Biochemist: The surface to be covered is the catalytic cleft and its surroundings in the peptidase M12B domain of human ADAM20 (disintegrin and metalloproteinase domain-containing protein 20). The binder is a nanobody, numbered sequentially along its chain.

Target: RFVELVVVVDNIRYLFSQSNATTVQHEVFNVVNIVDSFYHPLEVDVILTGIDIWTASNPLPTSGDLDNVLEDFSIWKNYNLNNRLQHDVAHLFIKDTQGMKLGVAYVKGICQNPFNTGVDVFEDNRLVVFAITLGHELGHNLGMQHDTQWCVCELQWCIMHAYRKVTTKFSNCSYAQYWDSTISSGLCIQPPPY

Starting nanobody: EVQLVESGGGLVQPGGSLTLSCAASGFTFSLTPMAWYRQAPGKKRELVAGILSKGNTNYMDSVKGRFTISRDNAKNSVYLQMNSLRAEDTAVYYCARISPPSSGSGDDYYSWGQGTLVTVSS

Computed backbone of the complex, before any changes:
């Protein structure tokens, strides 16, 4: 299955990358490729279909409560991306947030505007660490919930653990929840046309 | 405890109207996106309409212009006005609380009501 992802990069993250759009694009491409590798065992291909960078200023506040940022981003996307860039899901990369949250996303939101969104805190240059955040939040969009103590993980910790851990694997719970979501939510994420 | 109680379903003829209601409790309703889903026999549950906490709405294509979602934060209620009903609208309709989980906190789940049956037939 293909997941068509559009990434939006906020102005603060852009400035952190020395105001260099090419650097930002390379960072986004590399992160999405890492996330795609996490998803291969699920037979999901994550395809980056576009990058939008807020080079001048943020059109919405991005340093407050992440739930508010997510809702504001969903509104912004509906008016600014839905008619420009094909996507099953859109994610906003921000530099900073208040508190300890690393990201937020709507569960089972994939292809279901306005709920096909997530926000991910890209706080530094550790691309693999950030890819775990993006992979986790994209998992929520695909119907995955946080792992419980009853979930079986090949490693000590898996991607859907409630707290970020260094890992590349999904648990048996994540596999089951993804599969159930595809049955119950329909098949907006299609097999390749080939 | 989160509770969502749907009401207003029933039997209606094609072209008729119904208003579904959902009374919500156990969470901060005014800060929470809400939605209506439906499930016809033998079909998957599908999103019918969504409403953000700030009032922005969205609809599935087949109901645009016929259905209206609204919310009343003073009454902790969300509504679905269904006009020009068709046989294909026959389903159990579910109210949903949309609560996005965060990667730094405990589990947040979508919560569902028990559903209310809408039957459109002559």
């Amino acid at each position: 299955r293909f997941v068509e992802l559009v990434v939006v990069v906020d102005n603060i993250r852009y400035l952190f990358s020395q105001s260099n759009a090419t650097t930002v694009q390379h960072e986004v491409f590399n992160v999405v490729n890492i996330v795609d590798s996490f998803y291969h065992p699920l037979e999901v291909d994550v395809i980056l279909t576009g990058i939008d960078i807020w080079t001048a200023s943020n059109p919405l506040p991005t340093s407050g409560d992440l739930d508010n940022v997510l809702e504001d981003f969903s509104i912004w996307k509906n008016y600014n991306l839905n008619n420009r860039l094909q996507h099953d899901v859109a994610h906003l990369f921000i530099k900073d947030t208040q508190g300890m949250k690393l990201g937020v996303a709507y569960v089972k939101g994939i292809c279901q505007n306005p709920f096909n969104t997530g926000v991910d805190v890209f706080e530094d240059n550790r691309l693999v660490v950030f890819a775990i955040t993006l992979g986790h939040e994209l998992g929520h969009n695909l119907g995955m919930q946080h792992d419980t103590q009853w979930c079986v993980c090949e490693l000590q910790w898996c991607i859907m653990h409630a707290y970020r851990k260094v890992t590349t694997k999904f648990s048996n719970c994540s596999y089951a929840q993804y599969w159930d979501s595809t049955i119950s939510s329909g098949l907006c994420i299609q097999p390749p046309p080939y | 405890e989160v509770q969502l109680v749907e009401s207003g379903g029933g039997l209606v003829q094609p072209g008729g109207s119904l208003t579904l209601s959902c009374a919500a409790s156990g969470f901060t309703f005014s800060l929470t996106p809400m939605a209506w889903y439906r499930q016809a026999p033998g079909k998957k549950r599908e999103l019918v309409a969504g409403i953000l906490s700030k009032g922005n709405t969205n609809y599935m294509d087949s109901v645009k212009g016929r259905f209206t979602i609204s919310r009343d934060n003073a009454k902790n209620s969300v509504y679905l006005q269904m006009n020009s009903l068709r046989a294909e609208d026959t389903a159990v309709y579910y109210c949903a609380r949309i609560s996005p989980p965060s990667s730094g906190s405990g589990d947040d789940y979508y919560s569902w009501g028990q559903g209310t049956l809408v039957t459109v037939s002559s």

Structural biologist: Every verdict on binding, like every structure, is computed rather than measured. The starting nanobody has no reliable placement on the target.

Biochemist: What happens when the nanobody has P to S at position 101 and Y to H at position 109?

Structural biologist: Predicted binding is improved, and this mutant becomes the current lead. In CDR3, S101 pairs its backbone with target A105 and hydrogen-bonds to target H140, while H109 makes no lasting contact. Replacing proline frees a backbone NH, which may allow that pairing, but neither change is isolated.

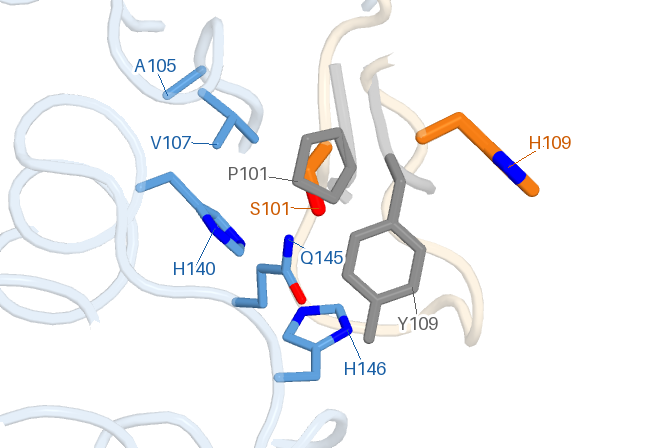
P to S at position 101 and Y to H at position 109 near target A105, H140 and Q145, with old side chains gray, new ones orange and target residues blue. In every panel, a dashed line is a polar contact in that particular model; the text goes by what most predictions agree on, which may be fewer bonds.

Biochemist: On that lead, K to R at position 54?

Structural biologist: Predicted binding is unchanged, so the lead stays. This CDR2 lysine already forms a salt bridge with target D72. Arginine adds one with target E71 but leaves target I75; either positive side chain seems to suit this acidic helix.

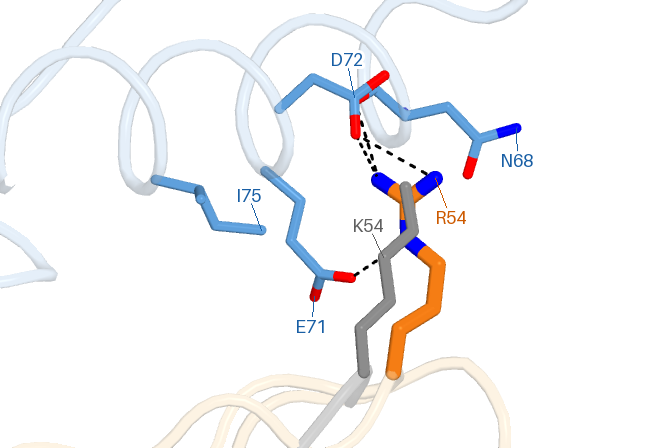
K to R at position 54, with target N68, E71, D72 and I75.

Biochemist: S to K at position 53 and S to H at position 101?

Structural biologist: The pair is expected to hurt and is dropped. The nanobody can no longer be placed reliably. The serines hydrogen-bond to target E71 and H140 respectively, and larger residues may not fit, though either change could be responsible.

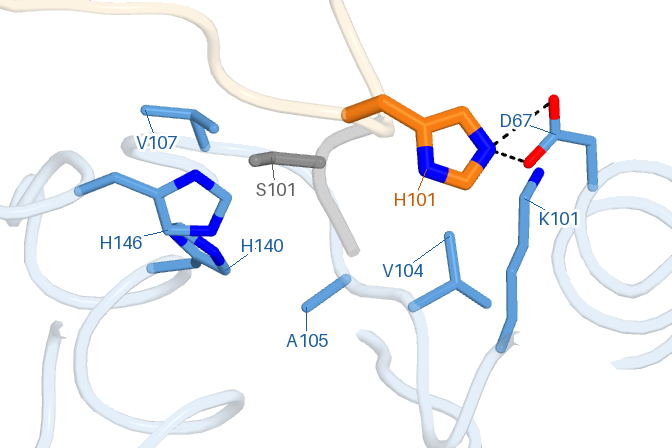
S to H at position 101, with target A105, H140 and H146.

Biochemist: P to A at positions 33 and 100, K to R at position 54, and D to Y at position 108?

Structural biologist: Together they are predicted to be harmless, without displacing the lead. A33, in CDR1, still rests against target F115. A100 keeps target Y106 but loses proline's other contacts, perhaps offset by new hydrogen bonds from binder S99 and Y108 to target V107 and Q145.

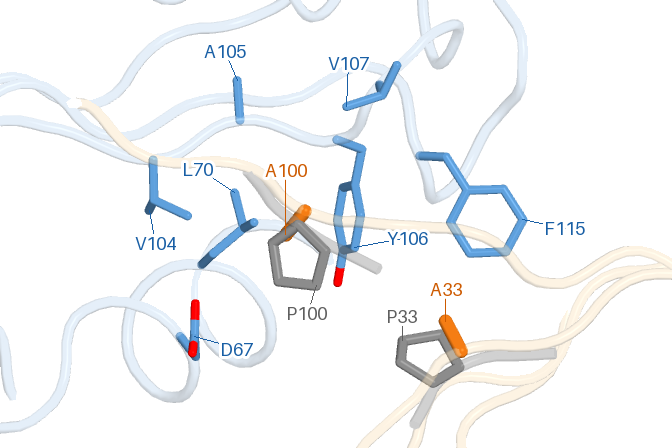
P to A at positions 33 and 100, with target V104, Y106 and F115.

Biochemist: S to Y at position 102?

Structural biologist: Predicted binding stays level, and serine remains. Tyrosine keeps the contacts with target K101, V104 and H146 and reaches target D67, but binder P100 loses D67, so this may be an even trade.

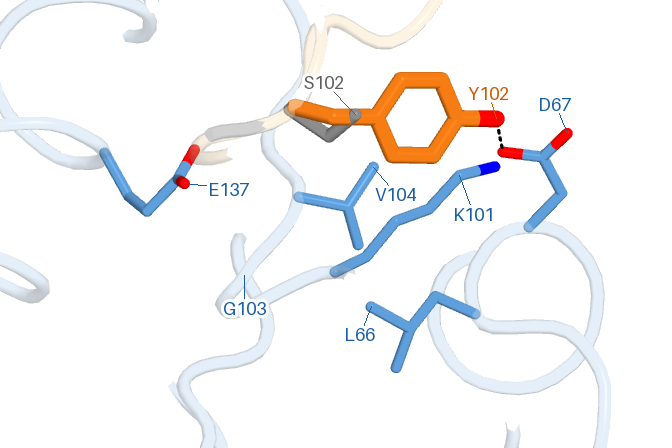
S to Y at position 102, with target D67, K101 and V104.

Biochemist: P to Y at position 100 with S to M at position 102?

Structural biologist: No gain is predicted, so neither is kept. Y100 hydrogen-bonds to target D67 and M102 reaches target L66, but position 102 loses its backbone bond to target H146.

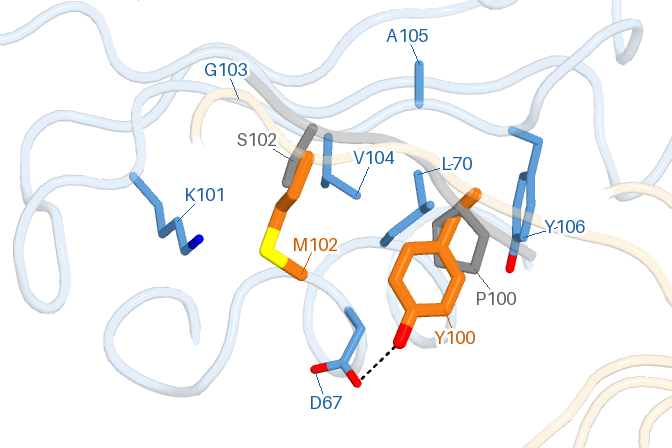
P to Y at position 100 and S to M at position 102, with target D67, V104 and Y106.

Biochemist: K to R at position 54, N to D at position 58, P to A at position 100, and S to A at position 102?

Structural biologist: This set is expected to help, and all four enter the lead. R54 forms salt bridges with target E71 and D72, D58 still bonds to target N113, and A102 preserves serine's contacts. A100 touches less than proline, but neighboring S99 gains a backbone bond with target V107. This mutant alone cannot apportion the credit.

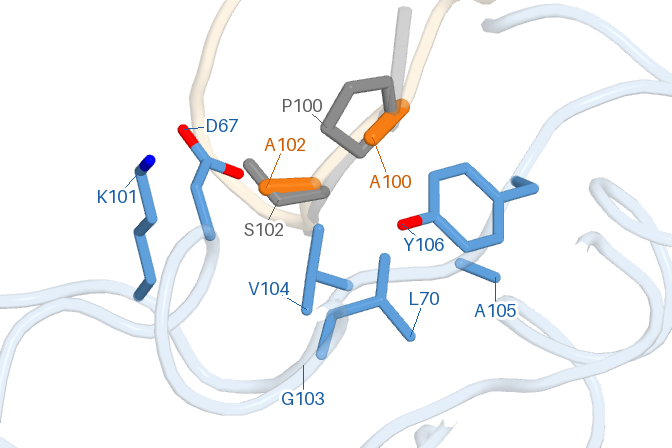
P to A at position 100 and S to A at position 102, with target K101, V104 and Y106.

Biochemist: S to G at position 105?

Structural biologist: It is predicted to be harmless, and serine stays. Serine only grazes target K101 and H146, and glycine is similarly peripheral.

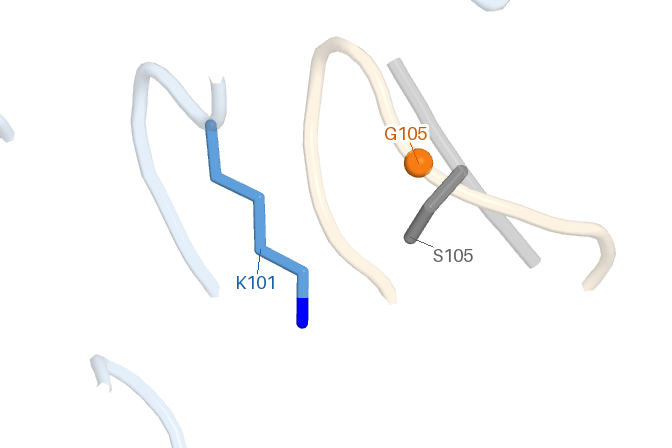
S to G at position 105, with target K101.

Biochemist: S to R at position 103?

Structural biologist: Predicted binding is unchanged, as is the lead. Arginine gives up serine's side-chain bond to target E137 and lies against target L102, T133, H136 and R164. Repulsion from R164 may cancel the extra packing.

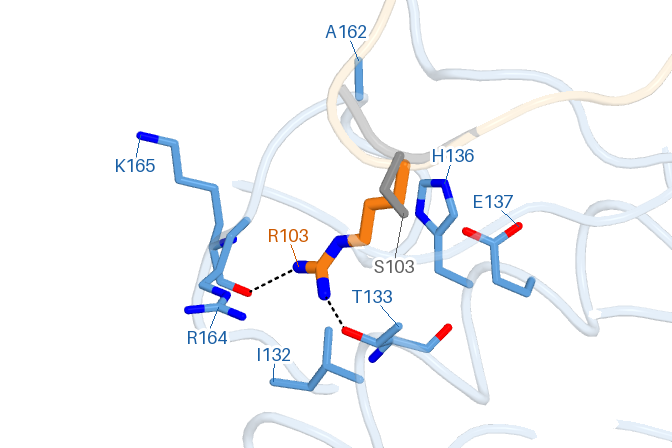
S to R at position 103, with target T133, H136, E137 and R164.

Biochemist: And S to L at position 103?

Structural biologist: Predicted binding is slightly improved, and leucine is carried forward. It nestles among target L102, T133, H136, Y163 and R164 while its backbone pairs with target L102 and G103. It plausibly fills the same pocket as arginine without the charge penalty.

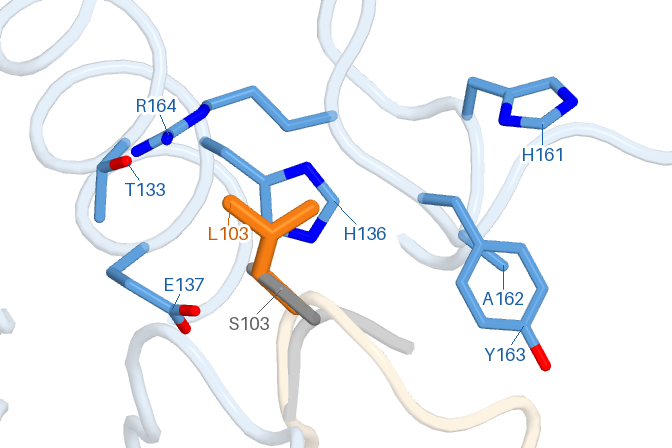
S to L at position 103, with target T133, H136, Y163 and R164.

Biochemist: D to N at position 58?

Structural biologist: That reversal is predicted to be harmful, so aspartate stays. The hydrogen bond shifts from the side chain of target N113 to its backbone, and binder L47 and I98 lose touch with target Q112 and Y106. Aspartate may seat the nanobody better.

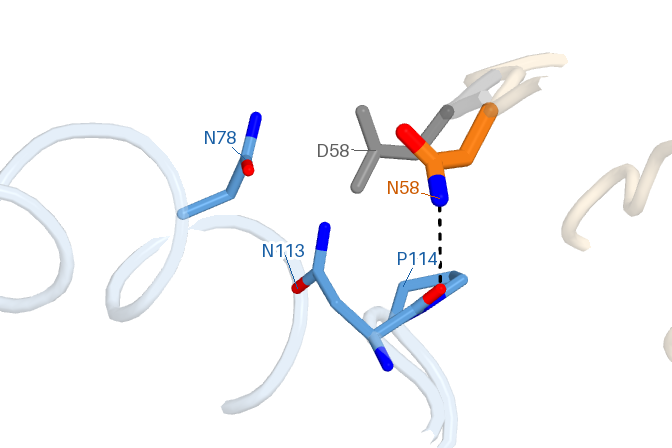
D to N at position 58, with target N78, N113 and P114.

Biochemist: S to A at position 53 and D to E at position 108?

Structural biologist: The prediction is neutral, and the lead stands. A53 retains the backbone bond to target E71, suggesting the hydroxyl is dispensable. Neither acid at position 108 holds a stable contact.

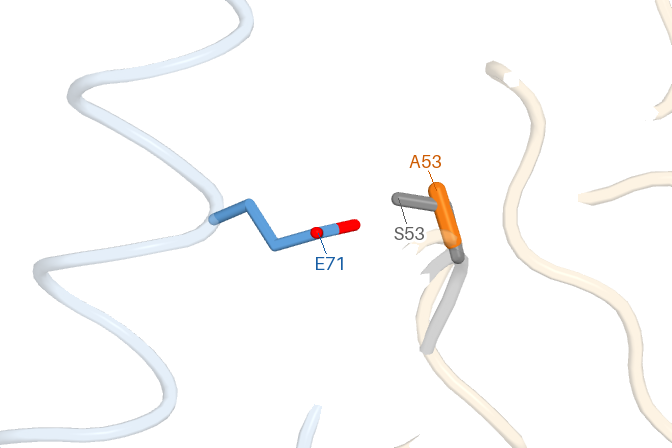
S to A at position 53, with target E71.

Biochemist: A to W at position 100 and L to S at position 103?

Structural biologist: Predicted binding is reduced, and both are discarded. W100 adds contacts with target D67 and V104, but S103 vacates most of the pocket, and binder A102 loses its bond to target H146. Leucine's advantage over serine is slight, so tryptophan may share the blame.

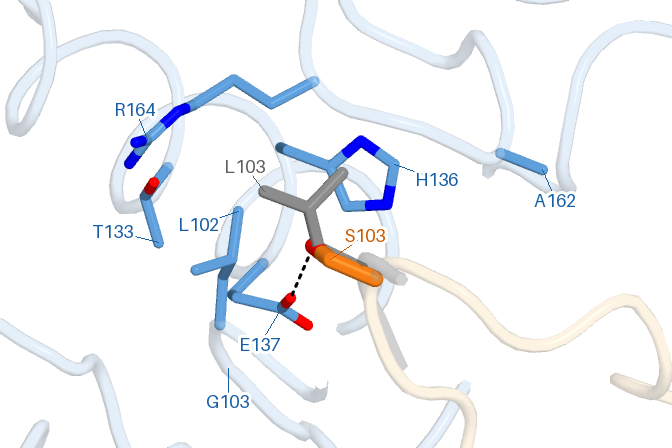
L to S at position 103, with target L102, T133, H136 and E137.

Biochemist: G to W at position 50, L to V at position 52, S to L at position 99, and A to W at position 102?

Structural biologist: These are expected to hurt badly and are rejected. No dependable placement remains. In the lead, G50 sits near target F115, L52 lies against target I75, P114 and F115, and S99 and A102 make backbone bonds. Added bulk may crowd the interface, but no single culprit emerges.

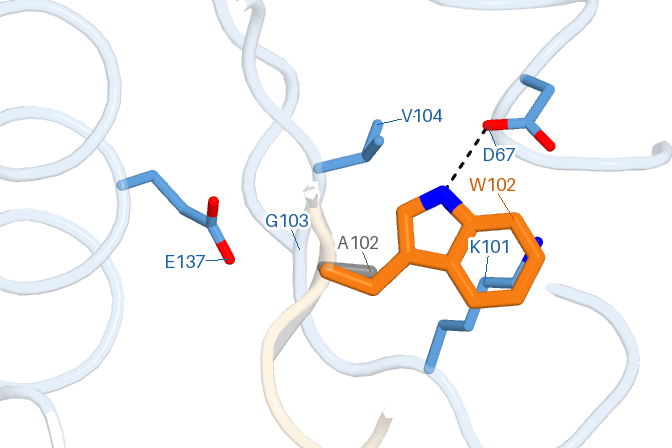
A to W at position 102, with target D67, K101 and V104.

Biochemist: R to K at position 54, A to S at position 102, L to D at position 103, and D to G at position 108?

Structural biologist: Predicted binding is about the same, so the lead holds. D103 abandons the pocket and its backbone bonds, touching only target K101. New hydrogen bonds, from binder S102 to target K101 and from binder D107 and H109 to target Q145, may compensate.

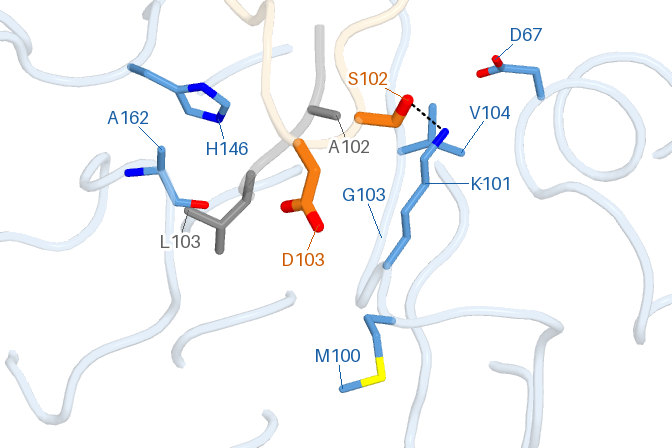
L to D at position 103 and A to S at position 102 near target K101 and V104, with the old binder laid onto the new pose.

Biochemist: G to H at position 106?

Structural biologist: This change is predicted to be helpful and joins the current lead. Both residues merely brush target H146 and Y163, so the contacts do not explain the gain.

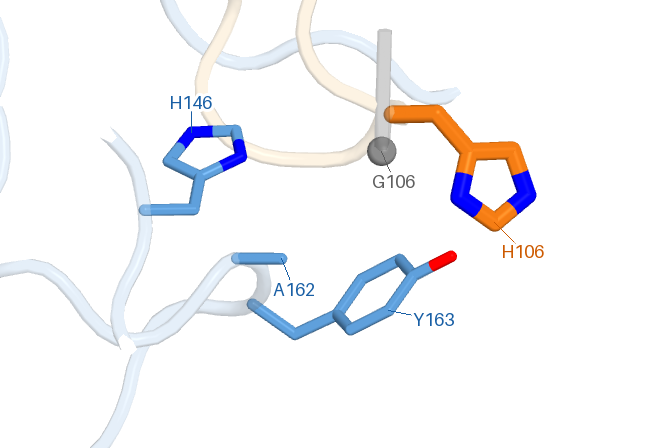
G to H at position 106, with target H146, A162 and Y163.

Biochemist: H to P at position 106?

Structural biologist: Predicted binding is unchanged, and histidine stays. Proline skims the same target residues. Both are less flexible than glycine, so they may steady CDR3.

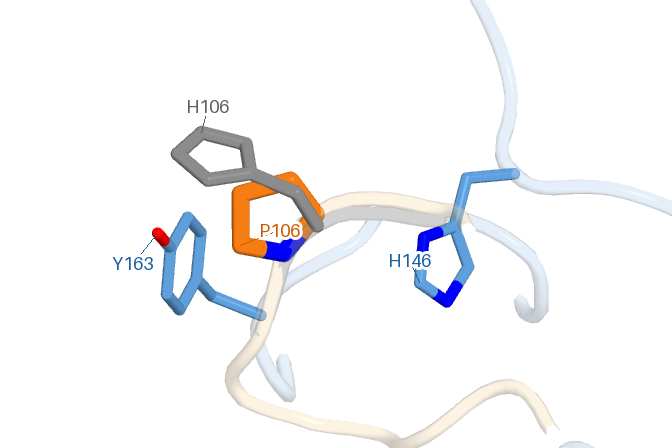
H to P at position 106, with target H146 and Y163.

Biochemist: S to Q at position 105?

Structural biologist: It is expected to hurt, so serine is retained. Glutamine keeps the backbone bond to target H146 and swaps packing against target K101 for a hydrogen bond. Since glycine is tolerated, a small residue may fit best.

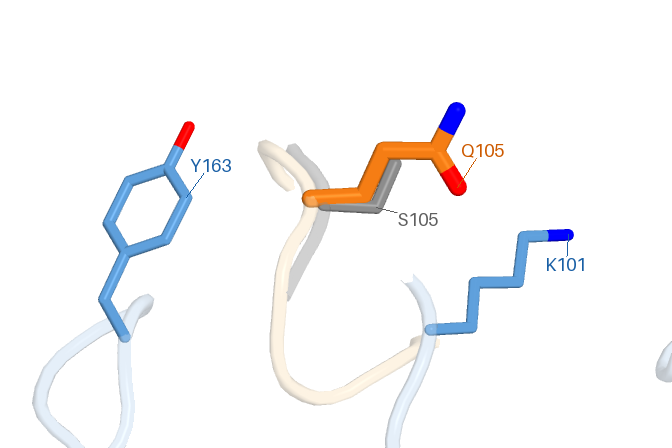
S to Q at position 105, with target K101 and Y163.

Biochemist: Which design comes out best?

Structural biologist: The one carrying R54, D58, A100, S101, A102, L103, H106 and H109. Its predicted binding is far better than at the start, with moderate confidence in the interface.

Final nanobody: EVQLVESGGGLVQPGGSLTLSCAASGFTFSLTPMAWYRQAPGKKRELVAGILSRGNTDYMDSVKGRFTISRDNAKNSVYLQMNSLRAEDTAVYYCARISASALGSHDDHYSWGQGTLVTVSS

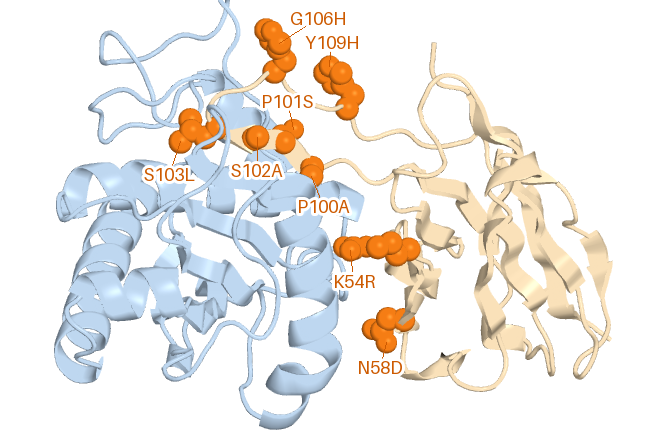
The final complex, target pale blue and binder pale orange, with side chains that differ from the start as orange spheres.

Biochemist: So what does this target want from a binder?

Structural biologist: The predictions favor a CDR3 whose backbone, at positions 99, 101 and 103, pairs with the target from L102 to V107. They favor serine at 101, leucine narrowly at 103, a small residue at 105, and histidine or proline over glycine at 106. Alanine suffices at 100 and 102.

In CDR2, they favor aspartate at 58 and accept either lysine or arginine at 54, facing the acidic helix. Nonpolar binder residues P33, L52 and I98 cover target F115. They disfavor asparagine at 58, glutamine at 105, and the combinations that enlarge 53 and 101 together or bring tryptophan to 50, 100 or 102.